# Fitting an antibody to a charged helical surface

Helices that carry hydrophobic side chains among acidic and basic ones pose a chemical problem. A binder can gain by covering the nonpolar patches, but it risks stripping water from nearby charges without offering them a partner. Our target, a DUF465 domain-containing protein from Desulfonatronovibrio, presents such a surface, and the binder is an antibody Fv.

Target sequence: MTNLPTEESAPDEIELIKKKMEDFLNQKKECQKRVRKLMAAEDPSQGIFHNQEIFALQQDSLRLEVEAEFCRKKINRLSLGYES

Starting heavy and light chains: VH: QVQLVQSGAEVKKPGSSVKVSCKASGGSLSDFFISWVRQAPGQGLEWMGWILPDFGITNYAQKFQGRVIITADESSNTAYMELNSLKSEDTAVYYCAKQRILEHKVTFSIPLLGLDIWGQGTMVTVSS VL: DIVLTQTPLSLPVSLGDQASISCRSSQSLLDRNGNNLLHWYLQKPGQSPKLLIYKASNRASGVPDRFSGSGSGTDFTLKISRVEAEDLGVYFCSQTLEWFPQTFGAGTKLELK

Backbone model:
């Protein structure tokens, strides 16, 4: 009975980073969806604003976009056989 | 070590524009944020905005939105800040400075650290 | 926007004195990983600002060990154990918890009596 583990390859590492990138992009979409809901729930005539939560979500959306862009950059480098 | 060298002092009339350059040497612009910070004579530091050159992502302070344009040219390894519709209140020293984020282990919350390398500053005088 | 309040605005000293500068934030500067995203700069006369301390307590490369930073959340302190002539200038705190806008304290001028 022989069960030899294969070494981790660049395609396997690329797939892991793609999954992280997709998770970042999904979290970004959820932030943007929440912002739209909060903006739609604002009512200036009643003094109802969600400024701080909207701003915090916009910060998170940007961080997630930047995280996803770095994932994409690393995938491209690995696909060229350039570096990890 | 990265160095940032800025263009020379400028004297401008109100209503005109200025474009300040910030050339990097000893490293590539592509791996870090470039912020622009100004300081009026005798005053404190005021953040204007940043660019992440590799991705072309920018953000500006609300005060400057619509008047400032921050760009980068990776082929010349140079960032630029253009400020339009100049007023006398825009008289200041303008600095470019870098932040690095790629040395941290990847997490959801990549910390932006302080501005660790600064250009020498560019005096812009707007005379009325 | 996160407001940073420095005290004092002017700090007269004699060479060899201990100096202490405070920075208070309008909201906590702890990120999700427990980092305090508060930084200190020194601007000597006629020069660009220079990073002294990052993440509240970490000295930047080449910064003498007489500089130390402390604090967490909303209250931060920069200490200089023995002031030297080269330490004179304006000290600024800044925050990077918000990627936009990043903000600075108004500055503390360390000057000779």
């Amino acid at each position: 009975m022989t069960n030899l583990p294969t070494e981790e390859s660049a395609p396997d590492e690329i797939e892991l980073i793609k999954k992280k990138m997709e998770d970042f992009l999904n979290q970004k979409k959820e932030c943007q969806k929440r912002v739209r809901k909060l903006m739609a729930a604002e009512d200036p005539s009643q003094g109802i604003f969600h400024n701080q939560e909207i701003f915090a979500l916009q910060q998170d959306s940007l961080r997630l976009e930047v995280e996803a862009e770095f994932c994409r950059k690393k995938i491209n480098r690995l696909s060229l056989g350039y570096e990890s | 070590q990265v160095q940032l060298v800025q263009s020379g002092a400028e004297v401008k009339k109100p209503g005109s524009s200025v474009k300040v350059s910030c050339k990097a040497s000893g490293g590539s612009l592509s791996d870090f944020f470039i912020s622009w910070v100004r300081q009026a004579p005798g005053q404190g530091l005021e953040w204007m905005g940043w660019i992440l050159p590799d991705f072309g992502i920018t953000n500006y302070a609300q005060k400057f939105q619509g008047r400032v344009i921050i760009t980068a040219d990776e082929s010349s390894n140079t960032a630029y800040m253009e400020l339009n519709s100049l007023k006398s209140e825009d008289t200041a020293v303008y600095y470019c400075a870098k932040q690095r984020i790629l040395e941290h282990k990847v997490t959801f919350s990549i910390p932006l650290l302080g501005l660790d390398i600064w250009g020498q500053g560019t005096m812009v005088t707007v005379s009325s | 926007d996160i407001v940073l309040t420095q005290t004092p605005l002017s700090l007269p000293v004699s060479l060899g004195d201990q100096a202490s500068i405070s920075c208070r934030s309008s909201q906590s500067l702890l990120d999700r990983n427990g980092n305090n995203l508060l930084h200190w700069y020194l601007q000597k006369p006629g020069q660009s600002p220079k990073l002294l301390i990052y993440k509240a307590s970490n000295r930047a490369s080449g910064v003498p060990d007489r500089f130390s930073g402390s604090g967490s959340g909303t209250d931060f302190t920069l200490k200089i154990s023995r002031v030297e002539a080269e330490d004179l200038g304006v000290y600024f705190c800044s925050q990077t918890l918000e990627w936009f806008p990043q903000t600075f304290g108004a500055g503390t001028k360390l000057e000779l009596k």

Residues are numbered sequentially along each chain, without an antibody numbering scheme. Every structure here, and every gain, loss or tie, is a computed estimate rather than a measurement.

At the start, heavy CDR-H2 covers target L62, V66, E69 and F70, while heavy D31 and D54 pair with target K73. CDR-H3 reaches target D60, L64, E67 and F70. Light CDR-L3 lies against the target from F55 to V66, and light R32 pairs with target D60. Each mutant is made from, and compared with, the best design so far, called the template.

## 1. Heavy F108Y + light L97I + light E98N

This mutant scores level with the template, which is retained. Light I97 keeps the backbone hydrogen bond to target R63, and light N98 rests on target F55 and Q59 as the glutamate does. In CDR-H3, heavy Y108 gives up the phenylalanine's packing on target D60 and L64 and only grazes E67. That packing seems dispensable, unless the other substitutions offset its loss.

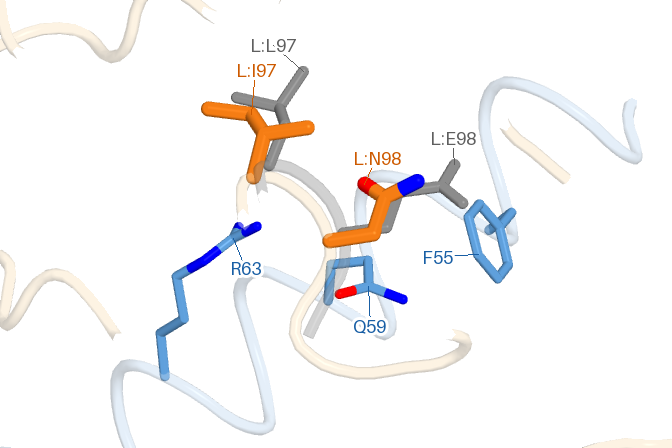
Light E98N and L97I near target F55, Q59 and R63, with old side chains in gray, new ones in orange and target residues in blue. In every panel, a dashed line is a polar contact in that particular model; the text goes by what most predictions agree on, which may be fewer bonds.

## 2. Heavy D31N + heavy I57V + heavy T107I

The combination underperforms in silico and is dropped. It yields no reliable pose, so only the old contacts can guide us. Heavy D31 forms a salt bridge with target K73, which neutral asparagine cannot do. Heavy I57 brushes target L62, E65, V66 and E69, and heavy T107 has no stable contact. The lost charge is a plausible cause, but it is not tested alone.

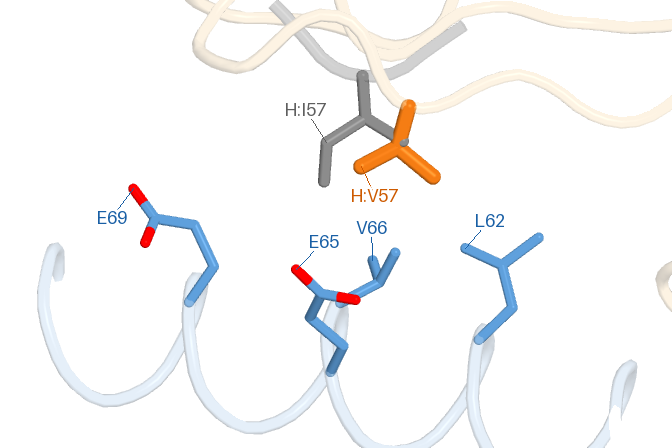
Heavy I57V beside target L62, E65, V66 and E69.

## 3. Light R32V

Valine at this CDR-L1 position scores below the template and is not kept. The arginine's salt bridge with target D60 disappears, and the short, uncharged valine makes no lasting contact. The pose shifts: heavy F33 and I57 gain packing, while heavy W50, L52 and D54 lose contacts with target L62, V66 and K73, respectively. The charge pair probably helps hold the starting orientation.

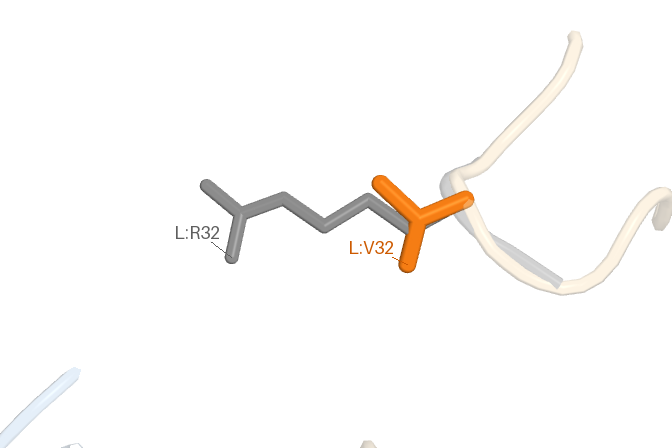
Light R32V, with the old binder laid onto the new pose and no target residue near enough to draw.

## 4. Heavy F55Y + light W99N + light P101M

This mutant falls far below the template and is discarded. No dependable pose emerges. In the template, heavy F55 lies on target E69 and F70, and light P101 on target F55. Light W99 spans target L62, R63 and V66, with a backbone hydrogen bond to Q59. Asparagine cannot supply tryptophan's broad nonpolar face, although the added hydroxyl or the loss of proline's rigidity could also contribute.

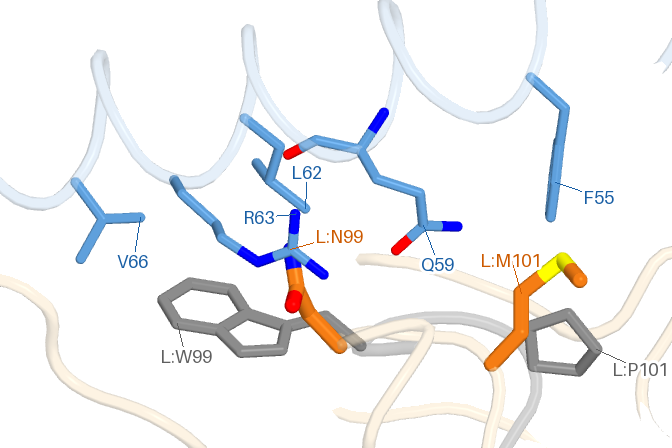
Light W99N and P101M, laid onto the earlier design's pose, near target F55, Q59, L62, R63 and V66.

## 5. Heavy S30D + light L97F

The pair underperforms the template in silico, so neither substitution is kept. Heavy S30 only skims target K73, whereas D30 makes a backbone hydrogen bond to it. Light F97, however, loses the leucine's backbone bond to target R63, and neighbouring light E98 and W99 lose contacts too. The bulky ring may disturb CDR-L3 by more than the new contacts, which include heavy N59 on target L62, can repay.

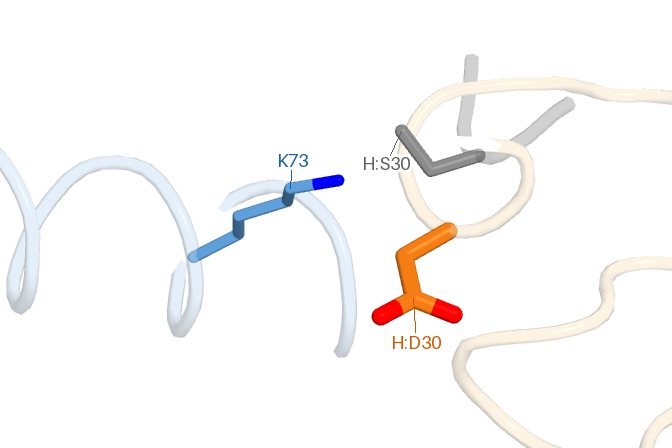
Heavy S30D next to target K73.

## 6. Heavy D54E

The result is a tie, and the template stays. In CDR-H2, the aspartate both packs against target K73 and forms a salt bridge with it. Glutamate, longer by a methylene, keeps the packing without the bridge. Either acid seems acceptable here, and that particular bridge appears to count for little in this pose.

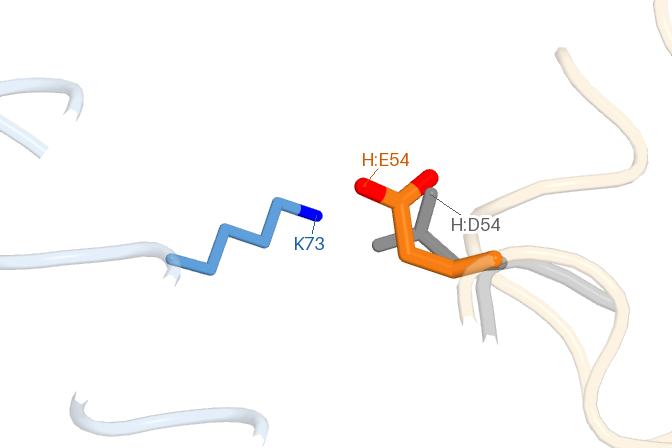
Heavy D54E next to target K73.

## 7. Heavy D54E + heavy S109T + light F100S

Together these substitutions score above the template, and the mutant takes its place. Heavy E54 now has both packing and a salt bridge with target K73. Heavy T109, like the serine, only grazes target E67. Light F100 lies on target F55, Q59 and L62 with a backbone bond to Q59, whereas S100 keeps just the Q59 packing.

The pose shifts, bringing heavy F33 onto target F70 and heavy I57 onto target L62 and V66, while some other contacts lapse. Removing the light-chain ring may let the heavy chain settle differently. Since D54E alone is neutral, the gain probably needs at least one of its companions.

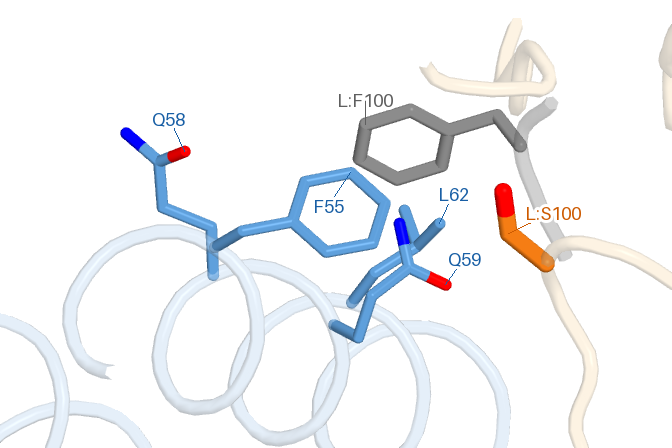
Light F100S near target F55, Q58, Q59 and L62.

## 8. Heavy R100L

Leucine here outperforms the template in silico and is carried forward. Neither side chain at this CDR-H3 position touches the target consistently. Elsewhere, heavy T109 gains packing on target F24, and light L97 loses its backbone bond to target R63. The benefit is presumably indirect, perhaps through the shape or charge of the loop.

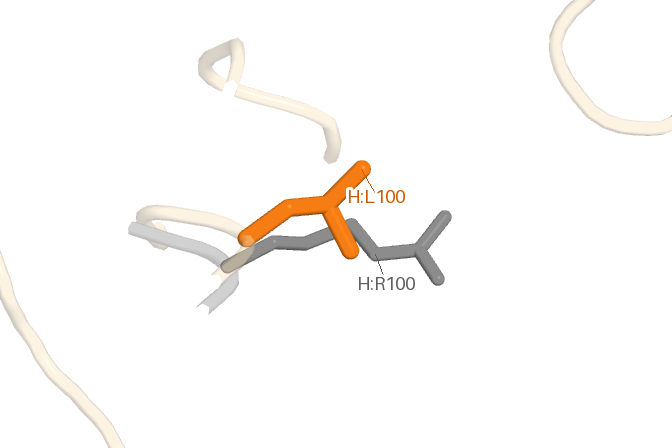
Heavy R100L, with no target residue close enough to be drawn.

## 9. Heavy F55L + heavy I57F + heavy T58L

This CDR-H2 mutant scores far below the template and is set aside. Its pose cannot be placed with confidence. In the template, heavy F55 covers target E69, F70 and K73, heavy I57 fits against L62, E65 and V66, and heavy T58 brushes L62. All the replacements are nonpolar, so shape is a likely problem: a flat ring is removed from one spot and another added where a branched chain fits.

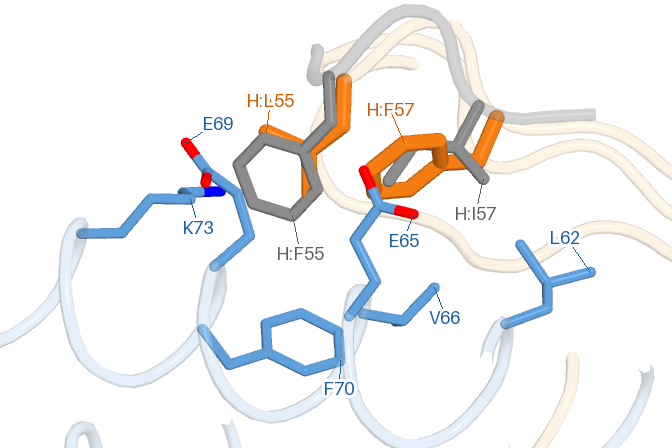
Heavy I57F and F55L beside target L62, E65, V66, E69, F70 and K73.

## 10. Heavy N59F + heavy F108L

The mutant underperforms in silico, leaving the template unchanged. Heavy N59 hydrogen-bonds to target Q59 and packs on L62. Phenylalanine spreads over target L62, R63 and V66 but cannot make that bond. Heavy F108, which in this template sits against target I17, K20, F24 and C71, becomes a leucine that only grazes K20 and F24. The pose shifts, and heavy W50 and T109 lose packing. Either substitution could be responsible.

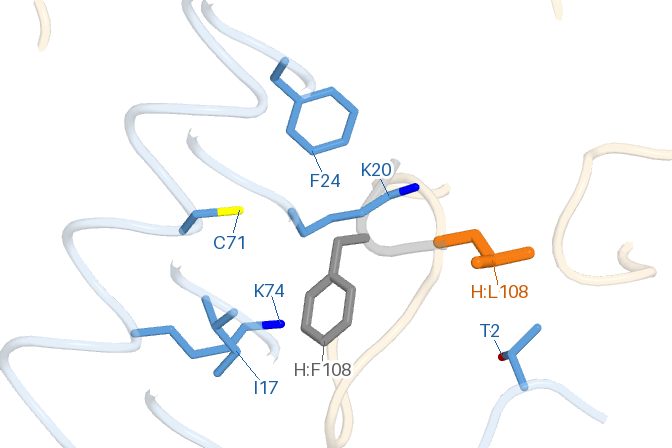
Heavy F108L near target I17, K20, F24, C71 and K74.

## 11. Heavy V106Q + light W99Q

These glutamines score below the template and are not adopted. Heavy V106 has only a glancing contact with target K20, while light W99 packs on target R63 and V66. Neither glutamine holds a contact, and the antibody takes a different pose. Tryptophan is the likelier loss, since its ring can cover both a valine and the hydrocarbon stem of an arginine. That reading also fits mutant 4, though neither mutant isolates it.

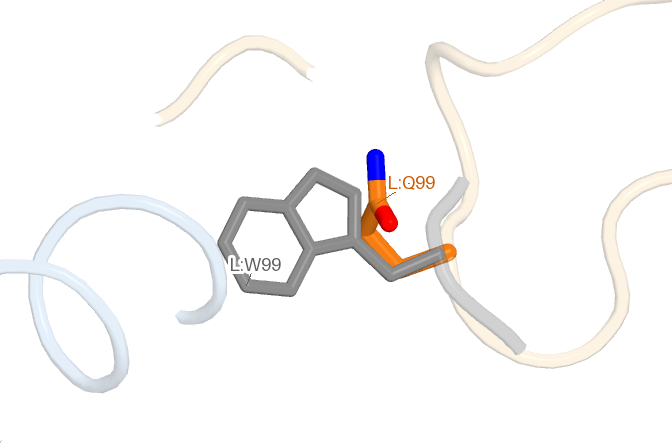
Light W99Q, with the old binder laid onto the new pose and no target residue within drawing range.

## 12. Heavy E54D + light S100G

This pair also scores below the template, which is retained. Heavy D54 keeps the salt bridge with target K73 but lacks glutamate's packing against it. Light G100 barely reaches target Q59, where serine packs. Heavy F108 and T109 also come away from target F24. Because the two acids tie in mutant 6, the flexible glycine is a reasonable suspect, although the pose has changed since that comparison.

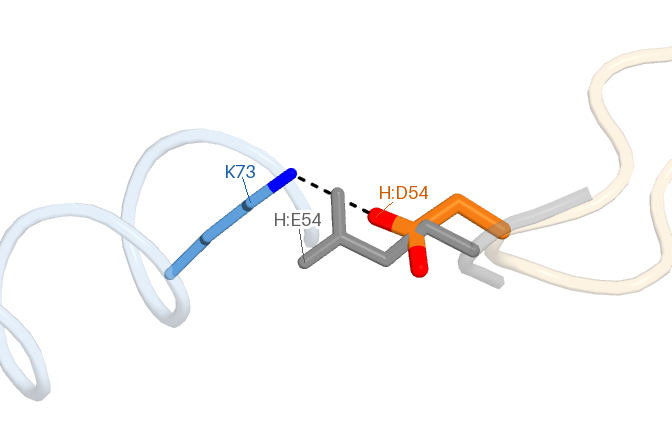
Heavy E54D beside target K73.

## 13. Heavy F55G + heavy T107I

The mutant underperforms in silico by a wide margin and is dropped. Glycine removes the ring that covers target E69, F70 and K73, leaving only a faint contact with E69. Heavy I107 loses the threonine's slight contact with target K20 and F24. Heavy E54 now lies near target E69, an unfavourable meeting of like charges, and heavy T109 loses its packing. The missing ring is the most direct explanation, but T107I also appears in mutant 2 and may share the blame.

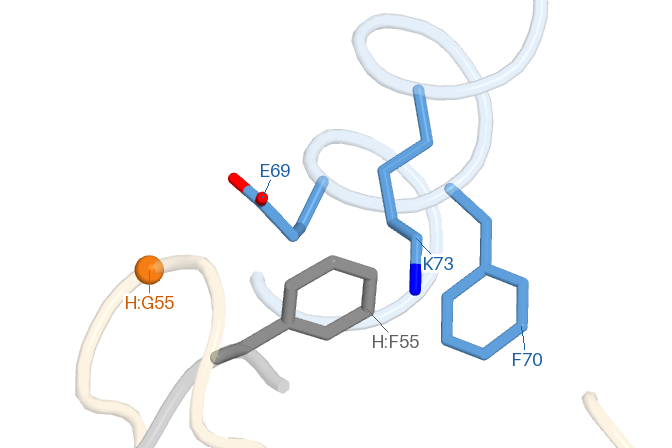
Heavy F55G near target E69, F70 and K73.

## 14. Heavy V106E + heavy P111T

This CDR-H3 pair scores above the template and becomes the new one. Heavy E106 loses the valine's slight contact with target K20, and heavy position 111 makes no stable contact before or after. The contacts do not explain the gain. A change in loop flexibility or longer-range attraction to target lysines is possible, and neither substitution can be credited alone.

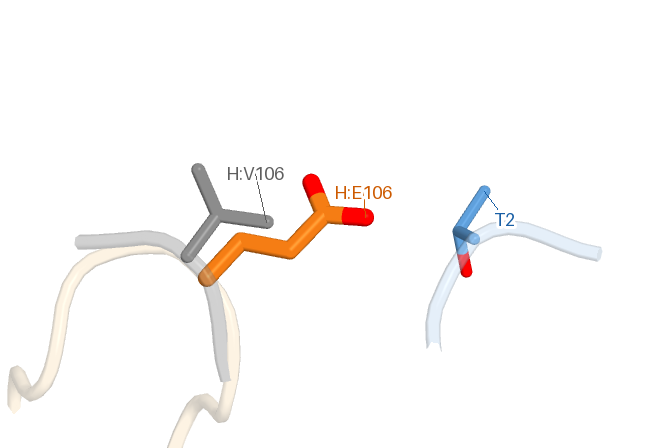
Heavy V106E with target T2.

## 15. Heavy F108L

Leucine scores on a par with phenylalanine, so the template keeps heavy F108. Both pack against target I17, K20, F24 and C71. This largely nonpolar patch apparently accepts a bulky hydrophobic group without requiring an aromatic ring. The tie makes N59F the likelier source of the drop in mutant 10, though the templates differ.

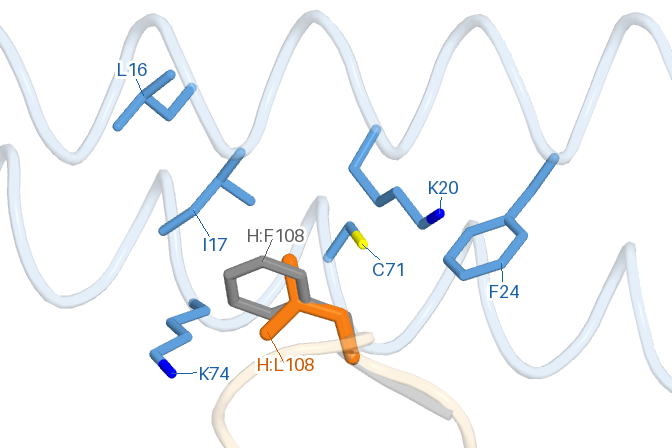
Heavy F108L among target L16, I17, K20, F24, C71 and K74.

## 16. Heavy I57A

Alanine underperforms the template in silico and is not kept. The isoleucine packs on target L62, E65 and V66, and a lone methyl group holds none of these contacts. Heavy L52 also leaves target V66, and heavy Q62 leaves target F55, although heavy D31 gains a salt bridge with target K73. The isoleucine's bulk seems to help seat CDR-H2 on the helix.

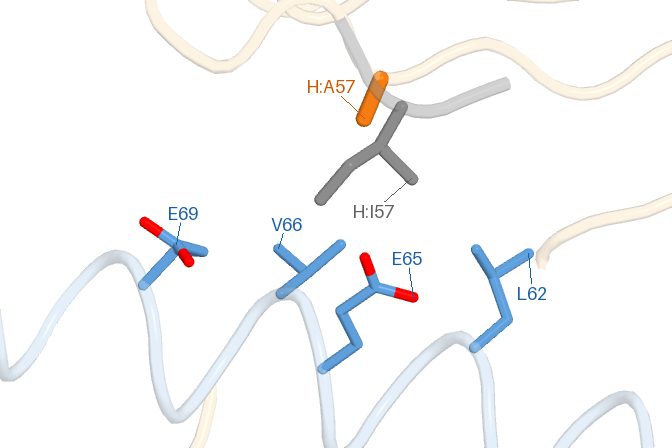
Heavy I57A beside target L62, E65, V66 and E69.

## 17. Heavy L29I + heavy T58I + heavy F108L

The mutant scores about the same as the template, which stands. Heavy position 29 makes no stable contact with either side chain, and heavy I58 skims target L62 just as threonine does. Heavy L108 again preserves the packing on target I17, K20, F24 and C71. With the same contacts at these positions, a tie is unsurprising.

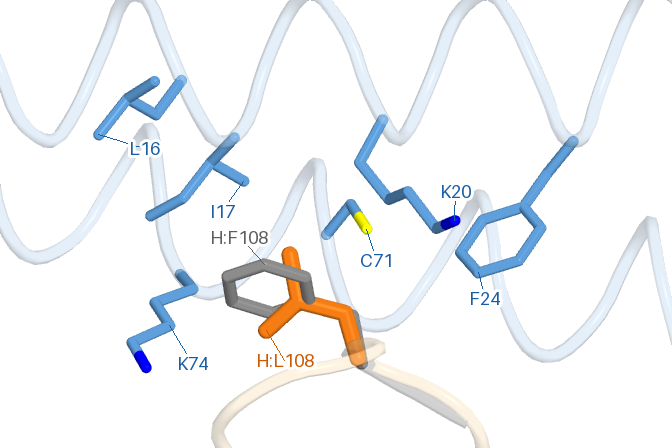
Heavy F108L against target L16, I17, K20, F24, C71 and K74.

## The best design

Mutant 14 is the best overall. It scores far above the starting antibody, and its interface is predicted with confidence. It carries heavy D54E + R100L + V106E + S109T + P111T and light F100S.

Final heavy and light chains: VH: QVQLVQSGAEVKKPGSSVKVSCKASGGSLSDFFISWVRQAPGQGLEWMGWILPEFGITNYAQKFQGRVIITADESSNTAYMELNSLKSEDTAVYYCAKQLILEHKETFTITLLGLDIWGQGTMVTVSS VL: DIVLTQTPLSLPVSLGDQASISCRSSQSLLDRNGNNLLHWYLQKPGQSPKLLIYKASNRASGVPDRFSGSGSGTDFTLKISRVEAEDLGVYFCSQTLEWSPQTFGAGTKLELK

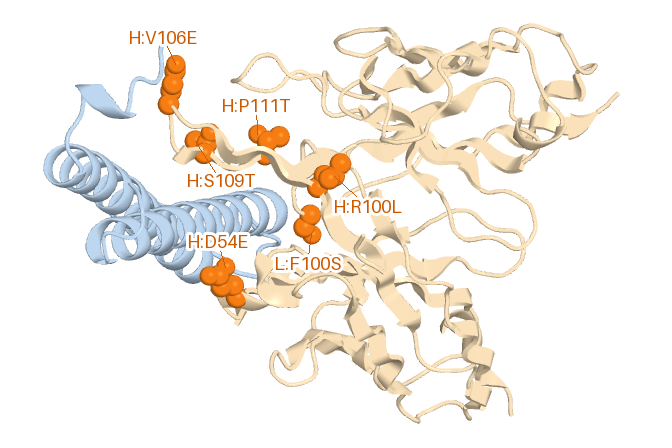
The final complex, with the target in pale blue, the binder in pale orange and side chains that differ from the start as orange spheres.

## What this target wants from a binder

The predictions favor well-fitted nonpolar cover over target L62, V66 and F70, supplied largely by heavy F33, W50, L52, F55, I57, I101 and I110. Heavy position 57 suits isoleucine, with alanine scoring lower on its own. Heavy 55 appears to need phenylalanine and light 99 tryptophan: every mutant replacing either scores lower, though always with other substitutions present. The patch at target I17, K20, F24 and C71 takes phenylalanine or leucine at heavy 108 about equally well.

Around this core, the models favor an acid at heavy 54 facing target K73, asparagine at heavy 59 hydrogen-bonding to target Q59, and a backbone bond from heavy I110 to target E67. The best design also has a small serine at light 100 and leucine at heavy 100, the latter helping without a stable target contact.

The predictions argue against trimming the core side chains, or assuming that any hydrophobic residue can stand in for another. They also suggest caution with glycine at heavy 55 or light 100, added rings at heavy 57, heavy 59 or light 97, and the removal of light R32 while it pairs with target D60.